The target is a phage tail assembly chaperone from Lentilactobacillus.

Target sequence: MAQVNISDFLAENVDSEPATEEVHFKRFKSPFIIKEITNDENDAIQKQATTRHFDKVTRQVVEQTDPAKYAELLVAKSVVQPDLNNAELQKSYGAIAKPTELLKKMLKFSEMNTLSTKVQELSGIGVGLDEVADDVKK

Starting minibinder: SKAEKRRIIFSWYLFQMGFYDDAIKLVARKNPGMSKREVRAFVRRKYRRIARRYERLMRAVDAL

Here is the predicted structure of the unmutated complex.
């Protein structure tokens, strides 16, 4: 048996940089660059997309996560180029400071769909779903 | 772990459901011969299946 060297998995020997991908659109001279979302970032985005309210019927605090807000925040968080926080960029599209709104102004519908698909694939959203489904059936 | 299973299921569900309105636009655009009623029914059927799968999976995980 080829022994797996534990040193191969030590934090100091593992590349911690997120995976990135270039996404090219004809309208822009430079590509968009997206990054892989970490578990911590995903949790934070889910929390940001979640509201809490008291449900008078059940008399319980209910958490509701808005799927559209989650998807928008996730895509915007994945974009590392262009820098959606850049003031000159924001000003050029109407002084839009929110990254999600800025991105909507910058991209056509088809471009946003392409970018969103690439973000989903790069961050592995839904990877392992079939395995989870098989696990819970038995 | 249950927590990891829930994370996988929930992230998948949220991302799928996040594009519901965009899906209506896309299907209408790709199928100009379909009426607005037909487009909405097609998309609603797909997203209802996603929601039902989500509910079943989460219930099953809770039962582990």
């Amino acid at each position: 048996m080829a022994q797996v060297n534990i040193s191969d998995f030590l934090a100091e020997n593992v590349d911690s940089e997120p995976a990135t991908e270039e996404v090219h659109f004809k309208r822009f001279k430079s590509p968009f660059i997206i990054k892989e979302i970490t578990n911590d970032e995903n949790d934070a985005i889910q929390k940001q997309a979640t509201t809490r309210h008291f449900d008078k019927v059940t008399r319980q605090v209910v958490e509701q996560t808005d799927p559209a807000k989650y998807a928008e925040l996730l895509v915007a968080k994945s974009v590392v180029q262009p820098d959606l926080n850049n003031a000159e960029l924001q000003k050029s599209y109407g002084a839009i400071a929110k990254p999600t709104e800025l991105l909507k102004k910058m991209l056509k519908f088809s471009e946003m769909n392409t970018l969103s698909t690439k973000v989903q694939e790069l961050s592995g959203i839904g990877v392992g779903l079939d395995e989870v489904a098989d696990d819970v059936k038995k | 772990s249950k927590a990891e299973k829930r994370r996988i299921i929930f992230s998948w569900y949220l991302f799928q459901m996040g594009f519901y309105d965009d899906a209506i636009k896309l299907v209408a655009r790709k199928n100009p011969g379909m009426s607005k009623r037909e487009v909405r029914a097609f998309v609603r059927r797909k997203y209802r299946r996603i929601a039902r799968r989500y509910e079943r999976l989460m219930r099953a995980v809770d039962a582990l």

Nothing here is measured in an experiment: the structures and binding effects are all computational predictions.

As far as binding the target goes, the binder mutant p.Lys5Ser/p.Phe15Asn/p.Gln16Arg is predicted to be severely detrimental. In the parent (the best design so far), Phe15 on the first helix nestles among target Tyr70, Ala71, Leu74, Gln120 and Ile125, Lys5 pairs with target Asp135, and Gln16 grazes target Gln120. The mutant cannot be placed reliably. A small, polar asparagine in that mostly hydrophobic pocket is the likeliest culprit.

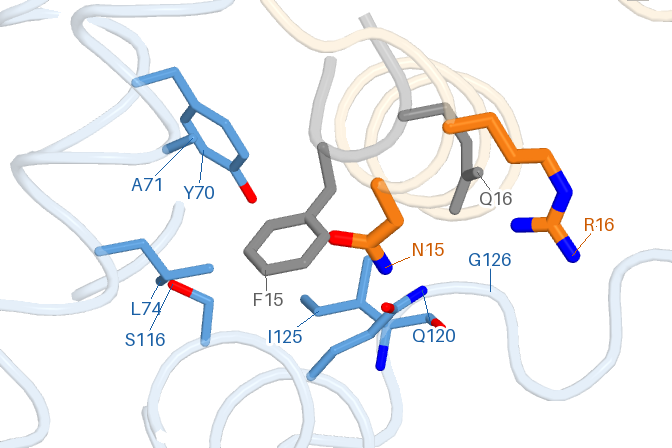
Binder swaps p.Phe15Asn/p.Gln16Arg, with old side chains in gray, new ones in orange, and target residues including Tyr70, Leu74 and Gln120 in blue. Throughout, dashed lines are the polar contacts of just the one model drawn; the text follows the consensus of the predictions, so the two can differ.

Per the model, p.Ile8Val/p.Phe10His/p.Phe19Asp/p.Asp22Leu probably impairs recognition of the target badly. The parent rests Ile8 on target Leu129 and Val132, Phe10 on target Gln46 and Thr65, Phe19 on target Ser116, and Asp22 on target Phe109. Making both phenylalanines polar may cost too much packing, but there is no trustworthy mutant complex to inspect.

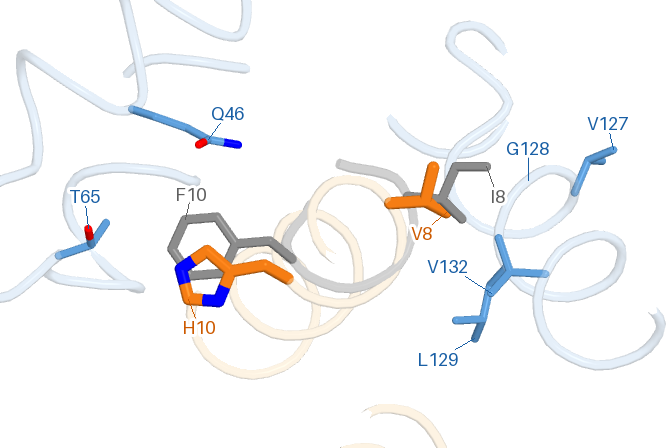
Swaps p.Ile8Val/p.Phe10His beside target Gln46, Thr65, Leu129 and Val132.

Assuming the binder acquires p.Ser11Thr/p.Asp22Met/p.Arg29Ala, the complex is expected to be more stable. Binder Thr11 keeps serine's hydrogen bonds to target Asn42 and Gln46 and, a methyl group larger, also meets Ile125. Binder Met22 extends the contact with target Phe109 to Met112 and Asn113, a patch that plausibly suits a flexible, nonpolar chain better than an acid. Binder position 29 stays off the interface. This mutant becomes the parent.

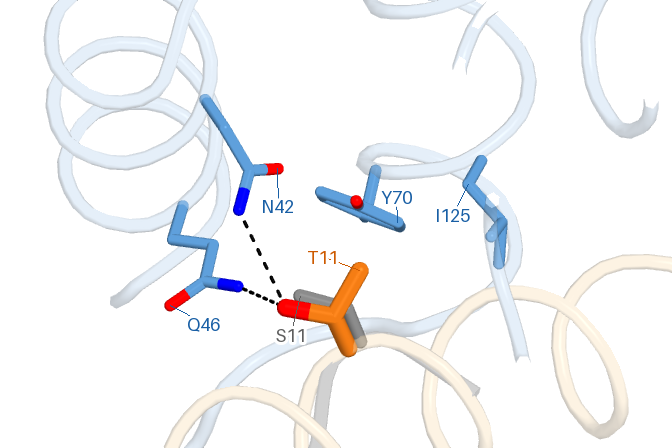
Swap p.Ser11Thr among target Asn42, Gln46, Tyr70 and Ile125.

Our model estimates that p.Phe10Asp/p.Thr11Asn/p.Met22Ala/p.Ala60Glu greatly diminishes binding, and it finds no convincing docked arrangement. The swaps replace the binder's newly acquired Thr11 and Met22 and put acids where Phe10 met target Gln46 and Thr65 and where Ala60, on the second helix, met target Val136. Lost nonpolar packing is a reasonable explanation.

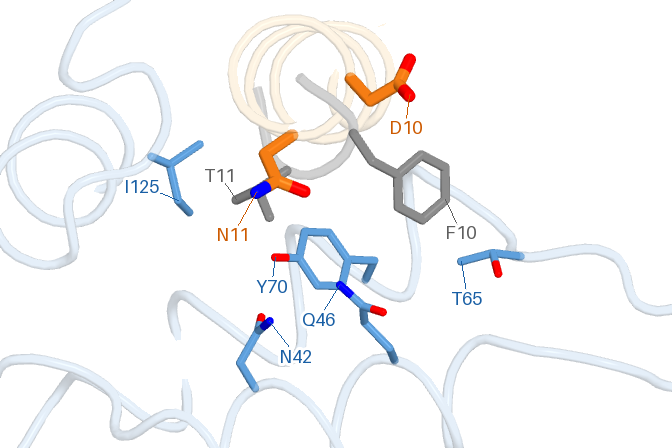
Swaps p.Phe10Asp/p.Thr11Asn near target Asn42, Gln46, Thr65 and Ile125.

For binding, p.Gln16Asn/p.Gly18Phe/p.Met22Phe is predicted to be highly detrimental. Binder Gly18 lies just against target Pro67, Ala68 and Ala71, so a ring may not fit there. The binder also trades Met22 for something stiffer beside target Phe109 and shortens the lightly engaged Gln16. With the mutant's placement uncertain, crowding remains a guess.

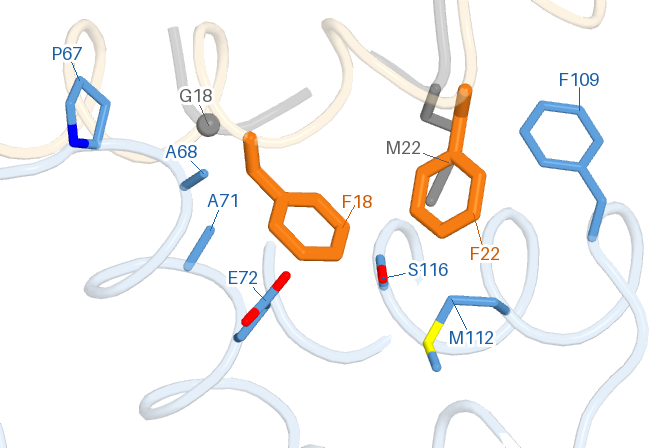
Swaps p.Gly18Phe/p.Met22Phe with target Pro67, Ala68, Ala71 and Phe109.

Per the model, p.Ile9Arg/p.Trp12Gln/p.Leu26Trp/p.Ala60Val probably impairs recognition severely, and no dependable complex emerges. The parent's Ile9 and Trp12 cover target Val132, Gly126 and Leu129, a nonpolar stretch that arginine and glutamine would seem to suit poorly. Extra bulk at binder positions 26 and 60, against target Phe109 and Val136, could also contribute.

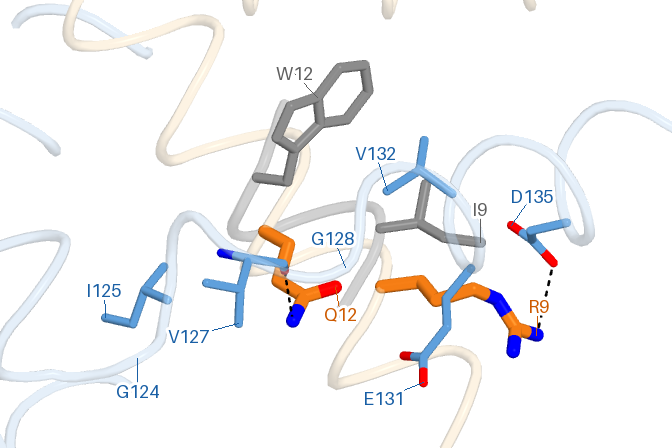
Swaps p.Ile9Arg/p.Trp12Gln alongside target Ile125, Val127 and Val132.

If the binder acquires p.Arg7Leu/p.Phe19Tyr/p.Leu26Glu, the complex is expected to be far less stable. The binder gives up Arg7's salt bridge to target Asp43, adds a hydroxyl near target Ser116, and puts a charge where Leu26 leaned on target Phe109. Any of these could hurt, and the model settles on no clear binding mode.

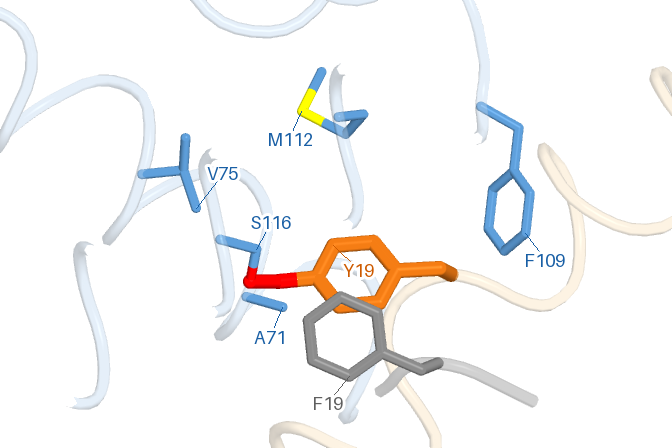
Swap p.Phe19Tyr near target Ala71, Val75, Met112 and Ser116.

Our model estimates that p.Lys5Pro/p.Thr11Gln boosts binding. Binder Gln11 retains the hydrogen bond to target Asn42 and the contact with Ile125, while bonding to target Tyr70 in place of Gln46. Binder Gln16 also gains a hydrogen bond to target Gln120. Glutamine's longer reach may outweigh the losses, as binder positions 5 and 8 let go of target Val132 and position 5 leaves target Asp135. Both swaps carry forward.

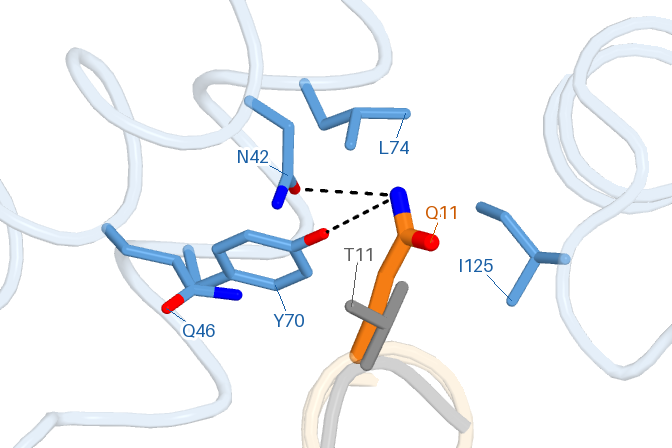
Swap p.Thr11Gln among target Asn42, Gln46, Tyr70 and Ile125.

As far as binding goes, p.Phe10Leu/p.Leu26Phe/p.Leu57Glu/p.Ala60Glu is predicted to be strongly detrimental. The parent's Leu57 and Ala60 lie against target Leu129, Ala133 and Val136, and the glutamates all but abandon this surface, probably because charge suits it poorly. Binder position 10 also loses target Gln46, while position 26 shifts from target Asn113 to Phe109.

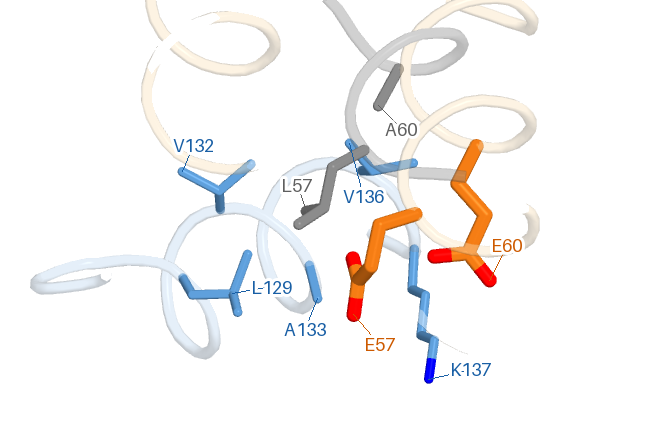
Swaps p.Leu57Glu/p.Ala60Glu opposite target Leu129, Ala133 and Val136.

Per the model, p.Ile8Lys/p.Ala23Glu/p.Leu64Gln probably enhances recognition of the target. The swapped residues hardly explain why: binder position 8 only brushes the target before and after, and positions 23 and 64 make no lasting contact. Elsewhere, binder Lys2 and Pro5 pick up target Val136, and binder Val61 replaces Leu57 against target Ala133, suggesting a small repositioning. This is the new parent.

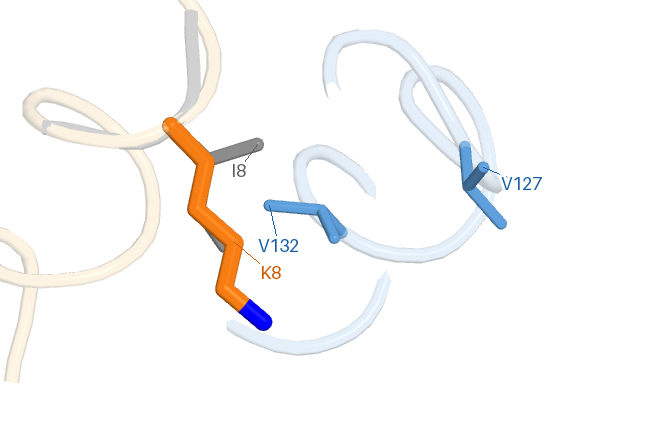
Swap p.Ile8Lys beside target Val127 and Val132.

Assuming the binder acquires p.Phe15Tyr/p.Leu26Phe/p.Ala60Ser, the modelled complex will be about as stable as before. Binder Tyr15 keeps phenylalanine's pocket contacts and adds a hydrogen bond to the backbone of target Ser116, while binder Gln64 bonds to the backbone of target Lys137. Binder Phe26 loses target Asn113, perhaps offsetting those gains, and binder position 60 remains marginal. The parent stays.

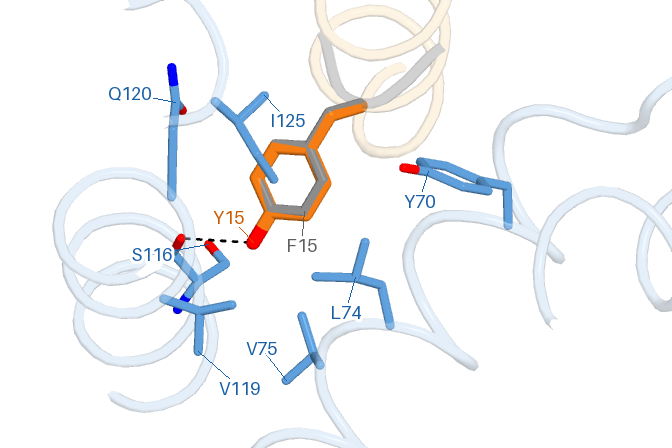
Swap p.Phe15Tyr among target Tyr70, Leu74, Ser116 and Gln120.

Our model estimates that p.Pro5Val/p.Arg7Gln/p.Gln16His/p.Arg53Glu sharply diminishes binding. Binder Val5 and His16 preserve their predecessors' contacts, so suspicion falls on the charges. Binder Gln7 exchanges the salt bridge with target Asp43 for a hydrogen bond to target Gln46, and binder Glu53 faces target Asp130 with a like charge where arginine had paired with it. Packing also thins at binder positions 10, 11 and 15.

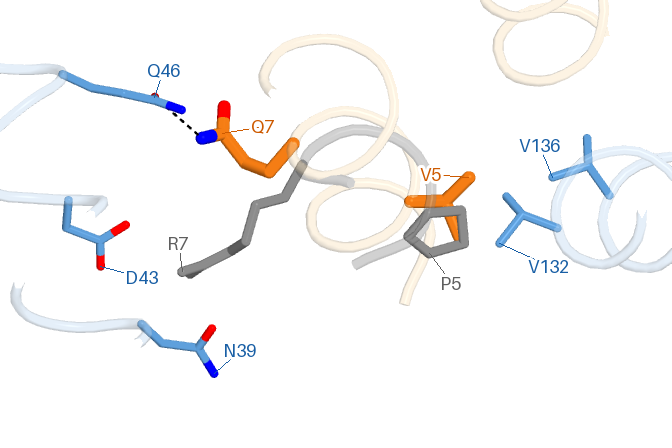
Swaps p.Pro5Val/p.Arg7Gln with target Asp43, Gln46, Val132 and Val136.

For binding the target, p.Glu4Ala/p.Phe15Trp/p.Phe19Gly/p.Ala60Lys is predicted to be beneficial. Binder Trp15 gives up target Tyr70 but reaches Ser116 and hydrogen-bonds to Gln120, a bond that binder Gln16 now loses. Removing the binder's Phe19 ring sacrifices contact with target Ala71 and Ser116, yet may make room for the larger indole. Binder Lys60 forms a salt bridge with target Asp134, while binder position 4 remains out of contact. All four swaps carry forward, their individual contributions unresolved.

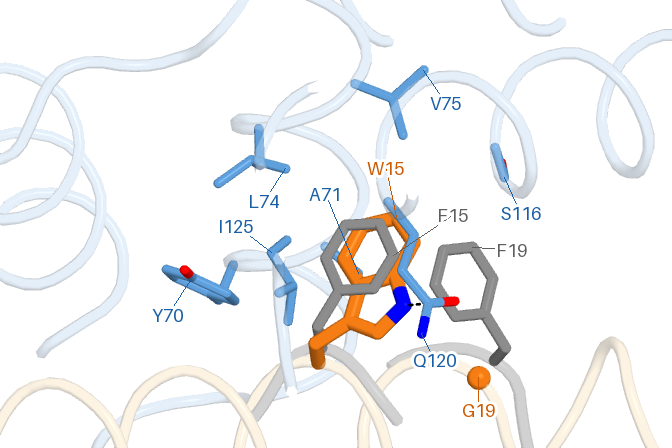
Swaps p.Phe15Trp/p.Phe19Gly among target Ala71, Leu74, Ser116 and Gln120.

Per the model, p.Leu14Val/p.Gly18Ile/p.Leu57His probably impairs recognition drastically, leaving no credible placement. The parent's Leu14 spans target Gln46, Thr65, Pro67 and Tyr70, and valine may be too short to do the same. Isoleucine could crowd the close approach at binder position 18, and histidine is a more polar partner for target Leu129.

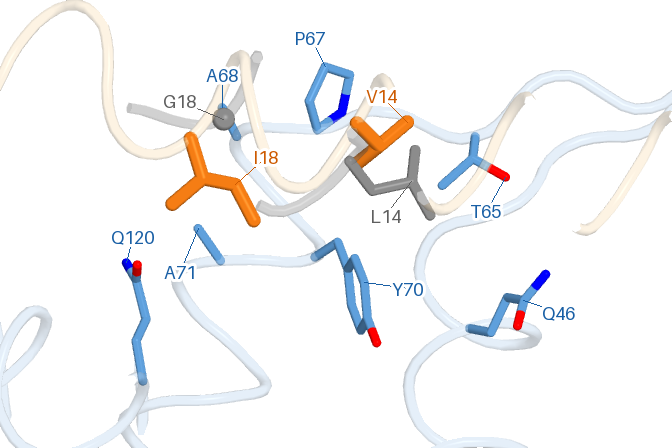
Swaps p.Leu14Val/p.Gly18Ile near target Gln46, Pro67, Tyr70 and Ala71.

If the binder acquires p.Pro5Ala/p.Ile9Val, the complex is expected to be roughly as stable as before. Binder Ala5 only skims target Val132 and Val136, where proline sat snugly, and binder position 9 was already peripheral. Binder Leu57 also slips off target Asp130. These contacts appear to matter little, and the parent is retained.

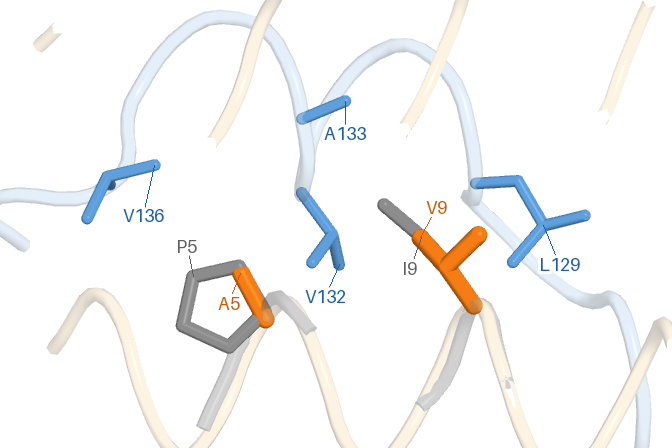
Swaps p.Pro5Ala/p.Ile9Val beside target Leu129, Val132 and Val136.

Our model estimates that p.Lys2Phe/p.Pro5Ala/p.Arg53Phe/p.Lys60Asn diminishes binding. Binder Phe53 finds new packing against target Val132 and Ala133, but the salt bridges to target Asp130 and Asp134 vanish, and binder positions 2 and 5 release target Val136. The added nonpolar contact apparently cannot repay those losses.

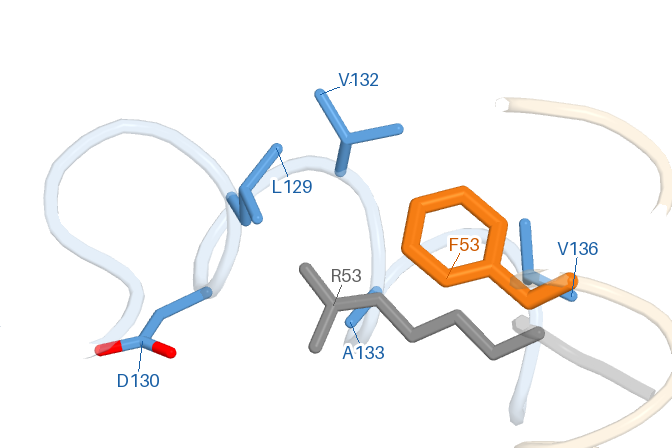
Swap p.Arg53Phe opposite target Asp130, Val132 and Ala133.

The best design overall is therefore the one that took on p.Glu4Ala/p.Phe15Trp/p.Phe19Gly/p.Ala60Lys, having inherited Pro5, Lys8, Gln11, Met22, Glu23, Ala29 and Gln64. It is predicted to bind far better than the start, with a confidently modelled interface.

Final sequence: SKAAPRRKIFQWYLWQMGGYDMEIKLVAAKNPGMSKREVRAFVRRKYRRIARRYERLMRKVDAQ

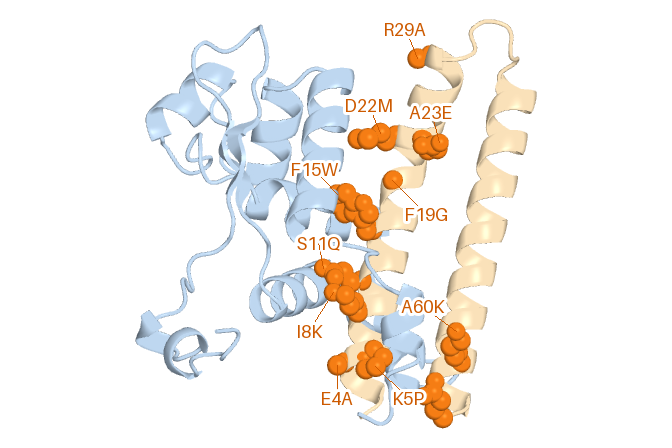
The final complex, with the target in pale blue, the binder in pale orange, and side chains that differ from the start as orange spheres.

Because the swaps come in groups, the preferences at single positions are inferences. On the binder's first helix, the predictions favor an aromatic at 15, tryptophan in the best design, for the pocket around target Leu74, Val75 and Ile125. They favor glutamine at 11 to reach target Asn42 and Tyr70, and flexible methionine at 22 against target Phe109 and Met112. Binder Phe10, Trp12, Leu14 and Leu26 supply the surrounding nonpolar packing, with Leu57 and Val61 continuing it on the second helix. Around that core, the predictions favor positive charges at binder positions 7, 53 and 60, facing target Asp43, Asp130 and Asp134.

They argue against removing those salt bridges, putting acids at binder positions 53, 57 or 60, replacing the nonpolar anchors with small or strongly polar side chains, and adding bulk at binder Gly18, where the two proteins seem to leave little room.